Engineer: The target is a response regulator from an unclassified Sphingomonas, with this sequence: MHALIIENQFLIATHVEDCLRDLRYKSFDVVETQEASIAAAEEHCPDLITADHKLALGTGVDAIHAICADRNIPFVLITCYPKEVERELPDAKILAKPISSDALSDAVREAVAAVGKTSGSQHADI

The starting binder is a nanobody of 118 residues: QVQLVESGGGLVQAGGSLRLSCAASGSAISDLEIGWYRQAPGKQRDFLAVIDQDGDINYADSVKGRFTISRDNAKNTAYLQMNSLKVEDTAVYYCAAAYSVSDKEIYWGQGTQVTVSS

This is the structural model for those sequences.
């Protein structure tokens, strides 16, 4: 499985990657900006997105809106600003920084389960 | 090449304080993301705190409110101020540095032992 990690702090991104390897994600894109995340998702569609809200350029919420506009990809938001993110994406799985591996594991399972329920019928062409 | 040397570890009683230092060479510390980690015997290395090039800071929940990361660009040194220490804070503490996500390289110090006695 392939994960897209949208995080401008590389030491945190590496910690997230290590946690996701324990959840059987084997390949990763790590990007720092909203624009780079959109390009990476187009080049290799992820099976999971993890995103910080505050990015070097843009926000994780705006990146998720753009990437998931026509695709149903599970995502977890990892942020120091959970109340602001809740207003932007009220049903999002949100983790406050910093991340324990158990909290991330639970949030990923919940996000994947939520997508499975909404996309249990088929995907559309295009 | 970036090199990091930690100092300031030692033995301290529970409730006490220590300040760890991470002296950087081979790069200006203002060009680096700096983090602190710790590893107790038989455990995985735990993330504690990070300060990036823009001065944005994040802490692990386990140390938030007790530990403070900072840096002094003129001395090319980062710090971890540790207050209200507990026996479970006993570990080897590591400084880490990275330039950017695209470099995909983390530079580690050799570690400094912190022992908290009750």
């Amino acid at each position: 499985m392939h994960a897209l990690i949208i995080e401008n702090q590389f030491l945190i991104a590496t910690h997230v990657e290590d946690c996701l390897r324990d959840l059987r994600y084997k390949s990763f894109d790590v990007v720092e900006t909203q624009e780079a995340s959109i390009a990476a998702a187009e080049e290799h569609c992820p099976d999971l997105i993890t995103a910080d809200h505050k990015l070097a350029l843009g926000t994780g919420v705006d990146a998720i809106h753009a990437i998931c506009a026509d695709r149903n990809i599970p995502f977890v938001l990892i942020t120091c600003y959970p109340k602001e993110v809740e207003r932007e994406l009220p049903d999002a799985k949100i983790l406050a920084k910093p991340i324990s591996s158990d909290a991330l594991s639970d949030a990923v399972r919940e996000a994947v389960a939520a997508v499975g329920k909404t996309s249990g019928s088929q995907h559309a062409d295009i | 090449q970036v090199q990091l040397v930690e100092s300031g570890g030692g033995l301290v009683q529970a409730g006490g304080s220590l300040r760890l230092s991470c002296a950087a060479s081979g790069s200006a510390i203002s060009d680096l993301e700096i983090g602190w980690y710790r590893q107790a015997p038989g455990k995985q290395r735990d993330f504690l705190a990070v300060i990036d090039q823009d001065g944005d800071i994040n802490y692990a929940d386990s140390v938030k409110g007790r530990f403070t990361i900072s840096r002094d660009n003129a001395k090319n040194t980062a710090y971890l101020q540790m207050n209200s220490l507990k026996v479970e804070d006993t570990a080897v503490y590591y400084c880490a540095a990275a330039y950017s996500v695209s470099d995909k390289e983390i530079y580690w110090g050799q570690g400094t032992q912190v022992t908290v006695s009750s």

How does it sit on the target?

Analyst: The prediction finds no reliable placement for it. Nothing here is measured in a lab: the structures are computed, and each effect is judged by how a prediction model rates the interface. Every step starts from the best design so far, the incumbent, and is compared with it.

Engineer: What does E33S do, in the binder's CDR1?

Analyst: It comes out behind in the prediction. Serine removes the negative charge and much of the reach of Glu33, though with neither version reliably placed, no lost contact can be named.

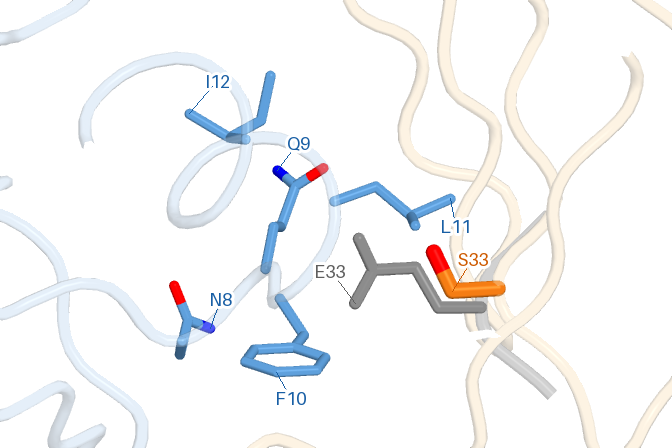
E33S, with the old side chain gray, the new one orange and target residues Asn8 to Ile12 blue. Each close-up shows one of several predicted models, with close polar atoms joined by dashes; the text follows the consensus of the predictions, so the two can differ.

Engineer: And E33D?

Analyst: That is predicted to be harmful too. Aspartate keeps the charge but is one carbon shorter, which suggests that charge alone is not enough here. The pose remains uncertain.

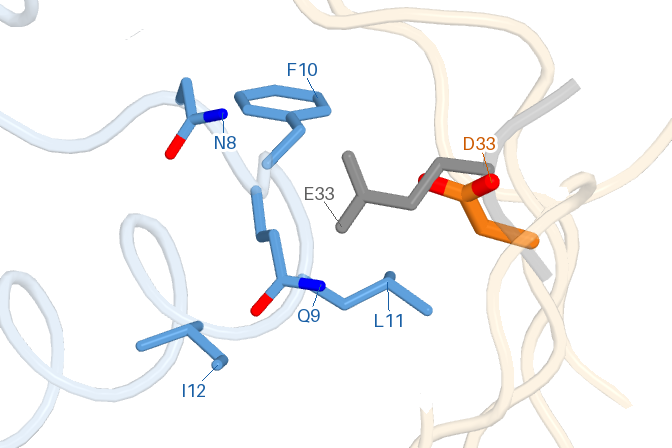
E33D beside target Asn8, Gln9, Phe10, Leu11 and Ile12.

Engineer: What about reversing the charge with E33R?

Analyst: It gives a poorer predicted binder, still without a settled pose. A long, positive side chain is no substitute either, so the position may need glutamate's length and charge together.

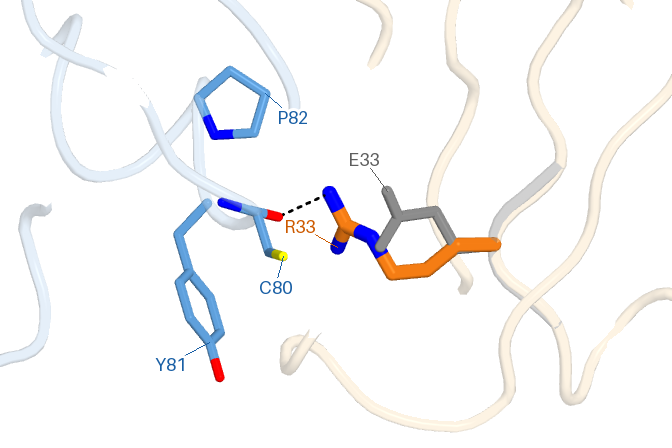
E33R near target Cys80, Tyr81 and Pro82, with the old binder laid onto the new pose.

Engineer: How does E33G+I57L+N58D+V101I fare?

Analyst: The combination is expected to hurt. It removes the Glu33 side chain, reshapes a hydrophobic residue and adds an acid in CDR2, and slightly enlarges Val101 in CDR3. Losing the glutamate is a plausible cause, but the edits cannot be separated and there are no trustworthy contacts to consult.

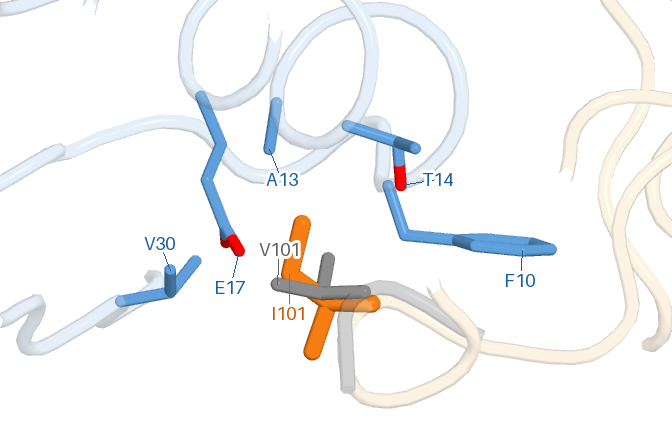
V101I near target Phe10, Thr14, Glu17 and Val30, with the old binder laid onto the new pose.

Engineer: And D56N+N58F+A96V+A98L?

Analyst: This step falls behind in the prediction. CDR2 loses an acid and gains an aromatic ring, while both CDR3 alanines become bulkier. The binder still has no clear placement, so the cause is unresolved.

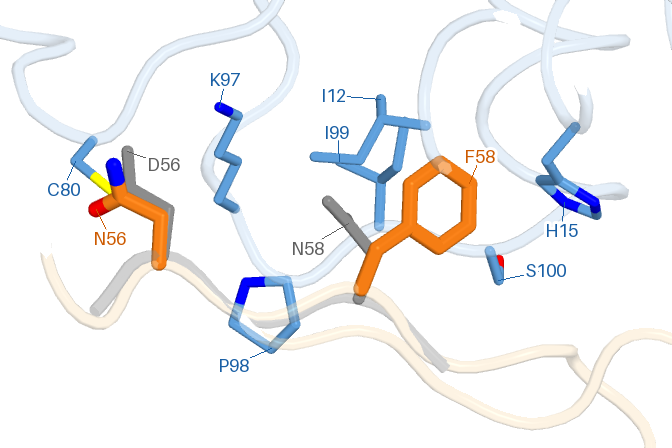
N58F and D56N near target Ile12, Lys97, Pro98 and Ile99, with the old binder laid onto the new pose.

Engineer: What happens with K104F, in CDR3?

Analyst: It is predicted to be harmful. A flexible, positive side chain becomes a rigid, neutral ring, and the pose is too uncertain to show which property matters.

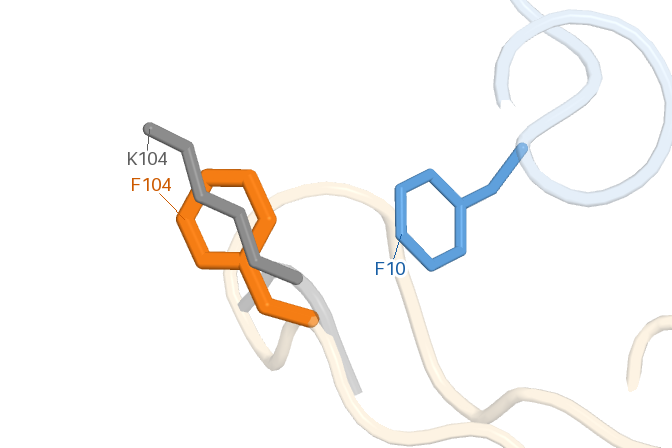
K104F beside target Phe10.

Engineer: And K104R?

Analyst: That is predicted to be harmless but brings no gain, so Lys104 stays. Since arginine is tolerated and phenylalanine is not, I infer a preference for a long, positive side chain, although the placement is still unsettled.

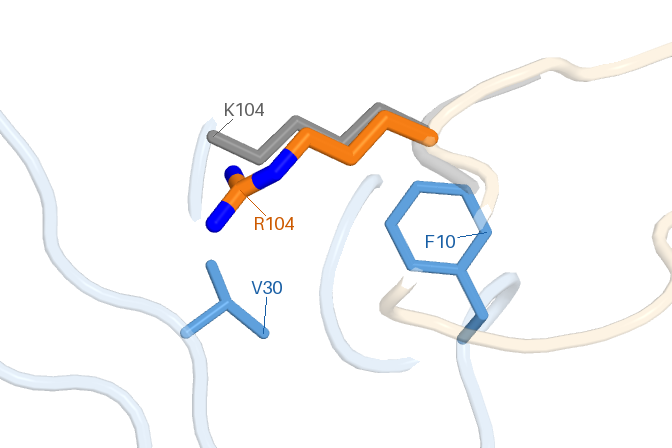
K104R beside target Phe10 and Val30.

Engineer: What about I57T+N58H+A98P+E105D?

Analyst: It is a poorer predicted binder. Threonine makes position 57 more polar, histidine adds a ring, proline constrains the CDR3 backbone and aspartate shortens an acid. Without a dependable pose, any of them could be responsible.

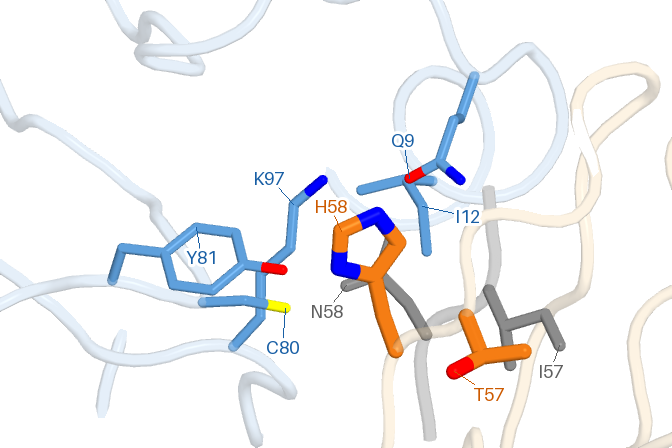
N58H and I57T with target Gln9, Ile12, Cys80, Tyr81 and Lys97.

Engineer: How does I106F do, further along CDR3?

Analyst: It is expected to hurt, leaving the starting design as the incumbent. Both residues are hydrophobic, so size or shape may matter here, but no reliable contacts confirm that.

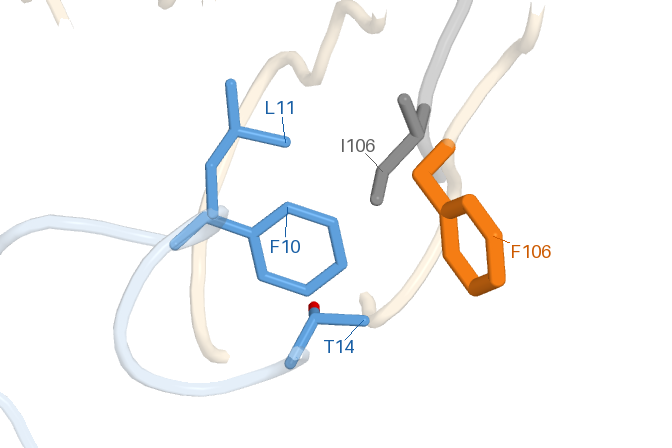
I106F beside target Phe10, Leu11 and Thr14.

Engineer: And Y59R, in CDR2?

Analyst: It comes out ahead in the prediction and becomes the incumbent. The binder now has a credible pose, in which Arg59 just grazes target Pro98 and Ile99. Such light contact does not explain why a flexible, charged side chain does better than the aromatic one.

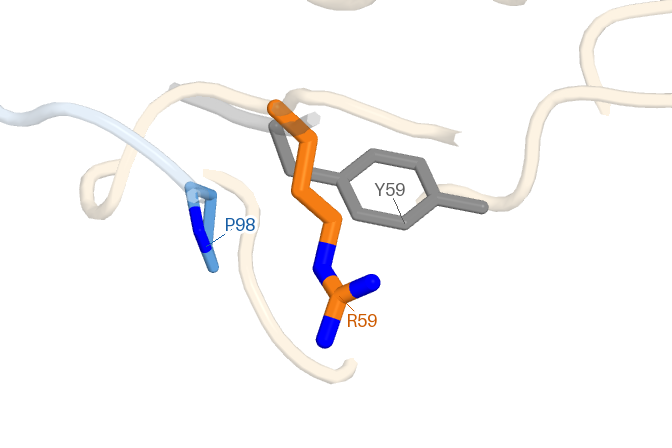
Y59R near target Pro98, with the old binder laid onto the new pose.

Engineer: With Arg59 carried forward, what does Y99R do?

Analyst: The prediction is about level, so the edit is not kept. Neither tyrosine nor arginine at this CDR3 position holds a steady contact with the target, which may explain the tolerance. Elsewhere, binder Asn58 stops packing against target Ile99, at no evident cost.

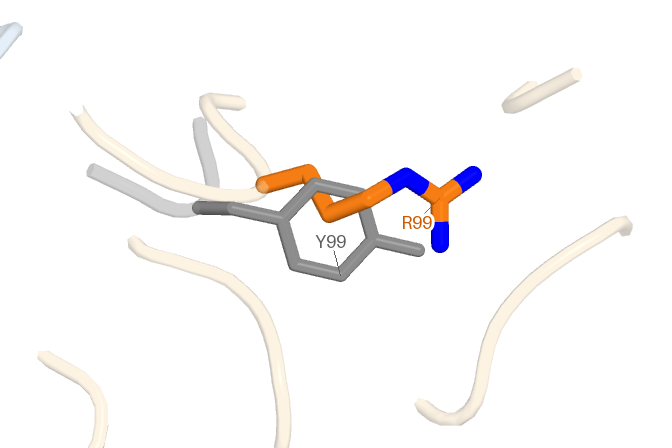
Y99R, with no target residue close enough to be drawn.

Engineer: And V101Y?

Analyst: That is predicted to be harmful. Binder Val101 nestles among target Asn8, Gln9, Phe10, Val30 and Glu32, and with tyrosine the binder loses its reliable placement. The ring is probably too large for a spot that accommodates a compact valine.

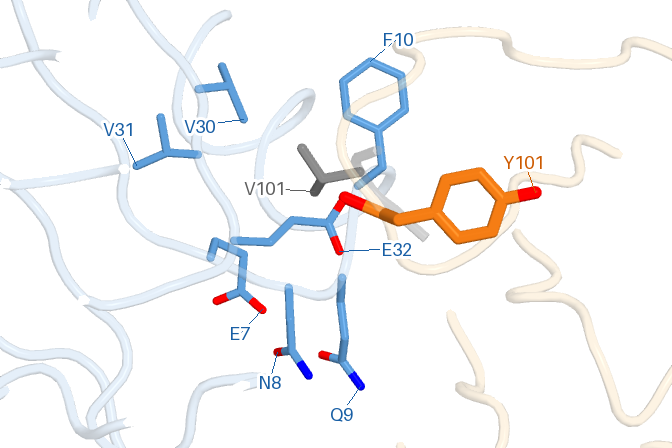
V101Y among target Asn8, Gln9, Phe10, Val30 and Glu32.

Engineer: How does N58I+R59L+Y99R+D103P fare?

Analyst: It is a better predicted binder, and all four edits pass into the incumbent. Before the change, binder Asn58 lies against target Ile12, Pro98 and Ile99 and hydrogen bonds to the Ile99 backbone. Ile58 gives up Ile99 but keeps Ile12 and Pro98, nonpolar partners that should suit it. Binder Leu59 only brushes target Pro98, Arg99 brushes target Phe10, and position 103 has no steady contact before or after.

The pose also shifts. Binder Glu33 gains packing against target Phe10, framework Tyr37 hydrogen bonds to the backbone of target Leu11, and framework Arg45 forms a salt bridge with target Asp18. Meanwhile, Glu33 loses its hydrogen bond to the backbone of target Ile12, and binder Asp61 lets go of target Ser100. The gain may come from this reseating, and no single edit can take the credit.

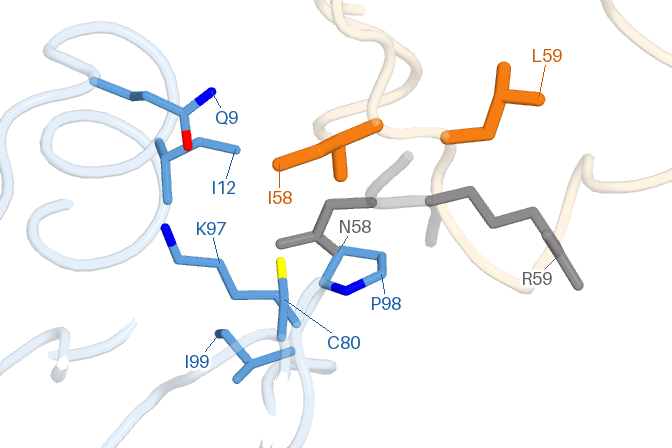
N58I and R59L with target Gln9, Ile12, Lys97, Pro98 and Ile99.

Engineer: What about S100T, in the binder's CDR3?

Analyst: It makes no real difference to the prediction, and serine stays. Binder Ser100 only skims target Phe10 and Glu32, and threonine has no steady contact, so its extra methyl group appears to find nothing to use.

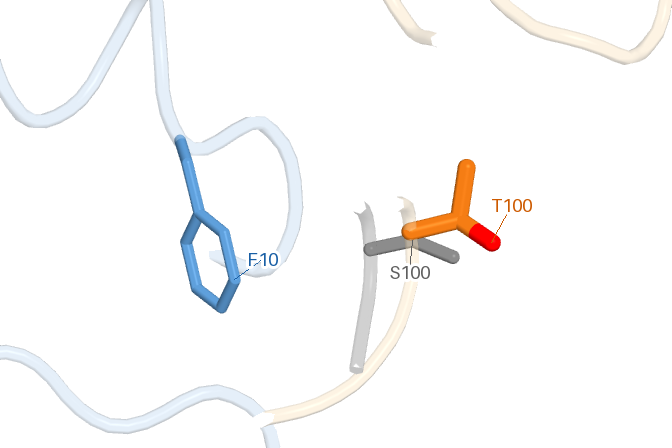
S100T near target Phe10.

Engineer: And I34M, in CDR1?

Analyst: This edit is predicted to be helpful and joins the incumbent. Isoleucine and methionine both make only glancing contact with target Leu11. The changes lie elsewhere: binder Ala98 switches from target Phe10 to Leu11, and binder Glu33 stops packing against Phe10. The unbranched, more flexible methionine may act indirectly, letting its neighbours settle differently.

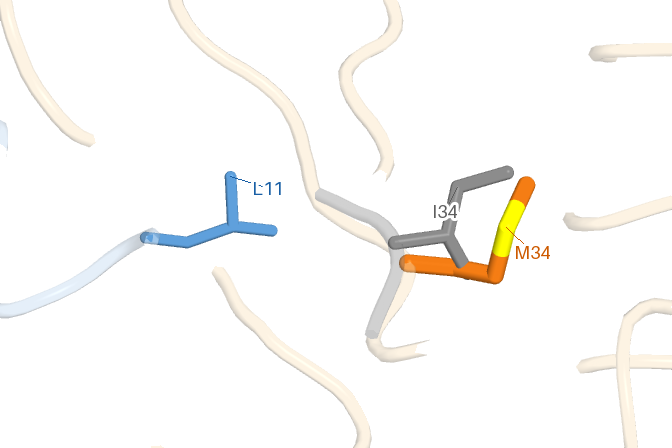
I34M beside target Leu11.

Engineer: What does I106D do?

Analyst: It comes out behind in the prediction. Binder Ile106 rests against target Phe10 and Leu11, whereas aspartate leaves both and scarcely reaches target Thr14. Binder Ser102 also loses its hydrogen bonding to target Glu32, although Glu33 regains contact with Phe10. A short acid is probably a poor partner for this hydrophobic patch. Taken with I106F on the starting design, this suggests that an aliphatic side chain of moderate size fits best.

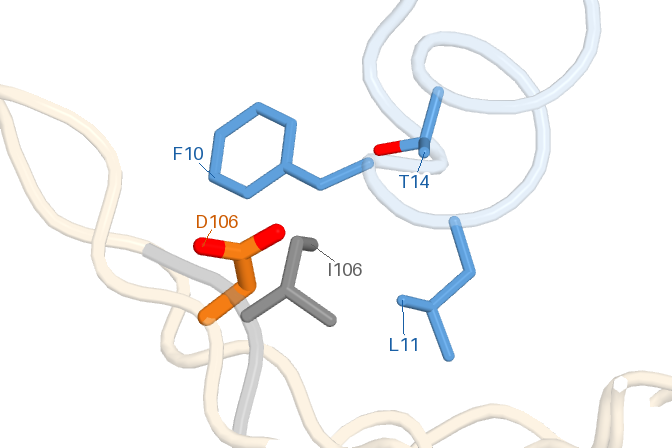
I106D beside target Phe10, Leu11 and Thr14.

Engineer: And E33Q+I58T+P103D+I106F?

Analyst: It is a far poorer predicted binder. Binder Glu33 hydrogen bonds to the backbone of target Phe10 and Leu11 and lies against Gln9 and Leu11. Gln33 bonds to the backbone of Asn8 and Phe10 instead, and lies against Gln9 and Phe10. Binder Thr58 keeps target Ile12 and hydrogen bonds to Gln9, but loses Pro98. Binder Asp103 gives up proline's faint contact with Phe10, and Phe106 keeps Phe10 but loses Leu11.

Elsewhere, binder Ala98 also leaves Leu11, Tyr37 loses its bond to the backbone of target His15, and Arg45 no longer packs against target Asp18. New contacts from binder Gln44 to target Asp22, and from binder Val50 and Asp56 to target Gln9, do not compensate. The retreat from Leu11 is a plausible cause, though no edit is isolated.

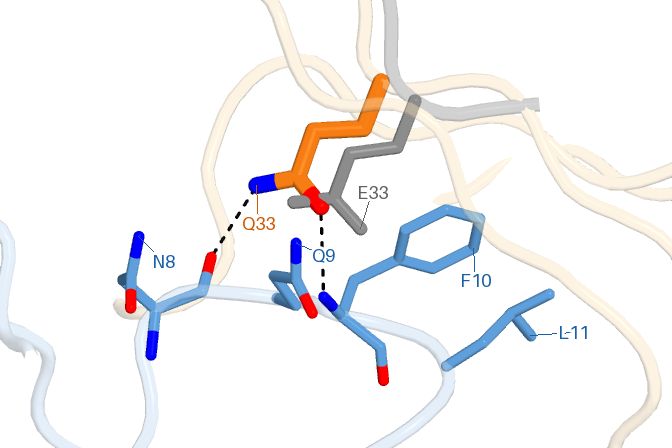
E33Q beside target Asn8, Gln9, Phe10 and Leu11.

Engineer: Which design is best overall?

Analyst: The incumbent after I34M, which differs from the start by I34M+N58I+Y59L+Y99R+D103P. It comes out far ahead of the start in the prediction, with a moderately confident interface. Its sequence is: QVQLVESGGGLVQAGGSLRLSCAASGSAISDLEMGWYRQAPGKQRDFLAVIDQDGDIILADSVKGRFTISRDNAKNTAYLQMNSLKVEDTAVYYCAAARSVSPKEIYWGQGTQVTVSS

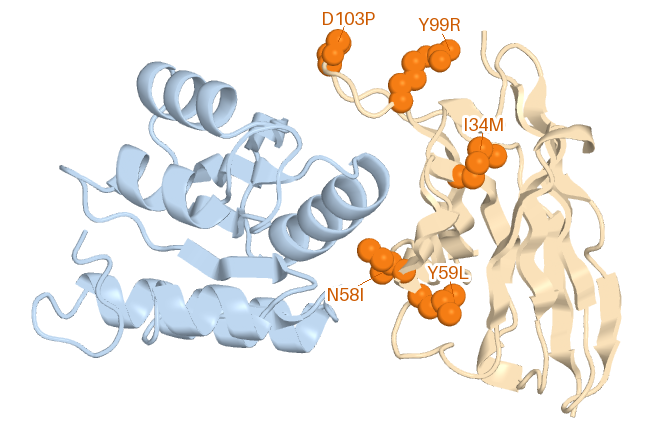
The whole final complex, with the target pale blue, the binder pale orange and side chains that differ from the start as orange spheres.

Engineer: So what does this target want from a binder?

Analyst: The predictions favor nonpolar cover for target Phe10, Leu11 and Ile12, at the start of a helix, and for nearby Pro98. Binder Ile106 covers Phe10 and Leu11, Ala96 and Ala98 meet Leu11, Val50 spans Leu11 and Ile12, and Phe47 and Ile58 bridge Ile12 and Pro98. Met34 is favored too, apparently indirectly.

Around that patch, they favor matched polar groups. Binder Glu33 reaches the backbone at the start of the helix, where exposed amide groups generally suit a carboxylate. Position 104 appears to need length and positive charge: Lys104 lies along target Phe10 and Val30, hydrogen bonds to Thr14 and forms a salt bridge with Glu17. Binder Ser102 bonds to target Glu32, framework Tyr37 to the helix backbone, and framework Gln44 and Arg45 engage target Asp18, though no step tests these four.

Binder positions 99 and 100 tolerate the edits tried. The predictions argue against replacing Glu33, putting an aromatic ring at 101, 104 or 106, or putting an acid at 106.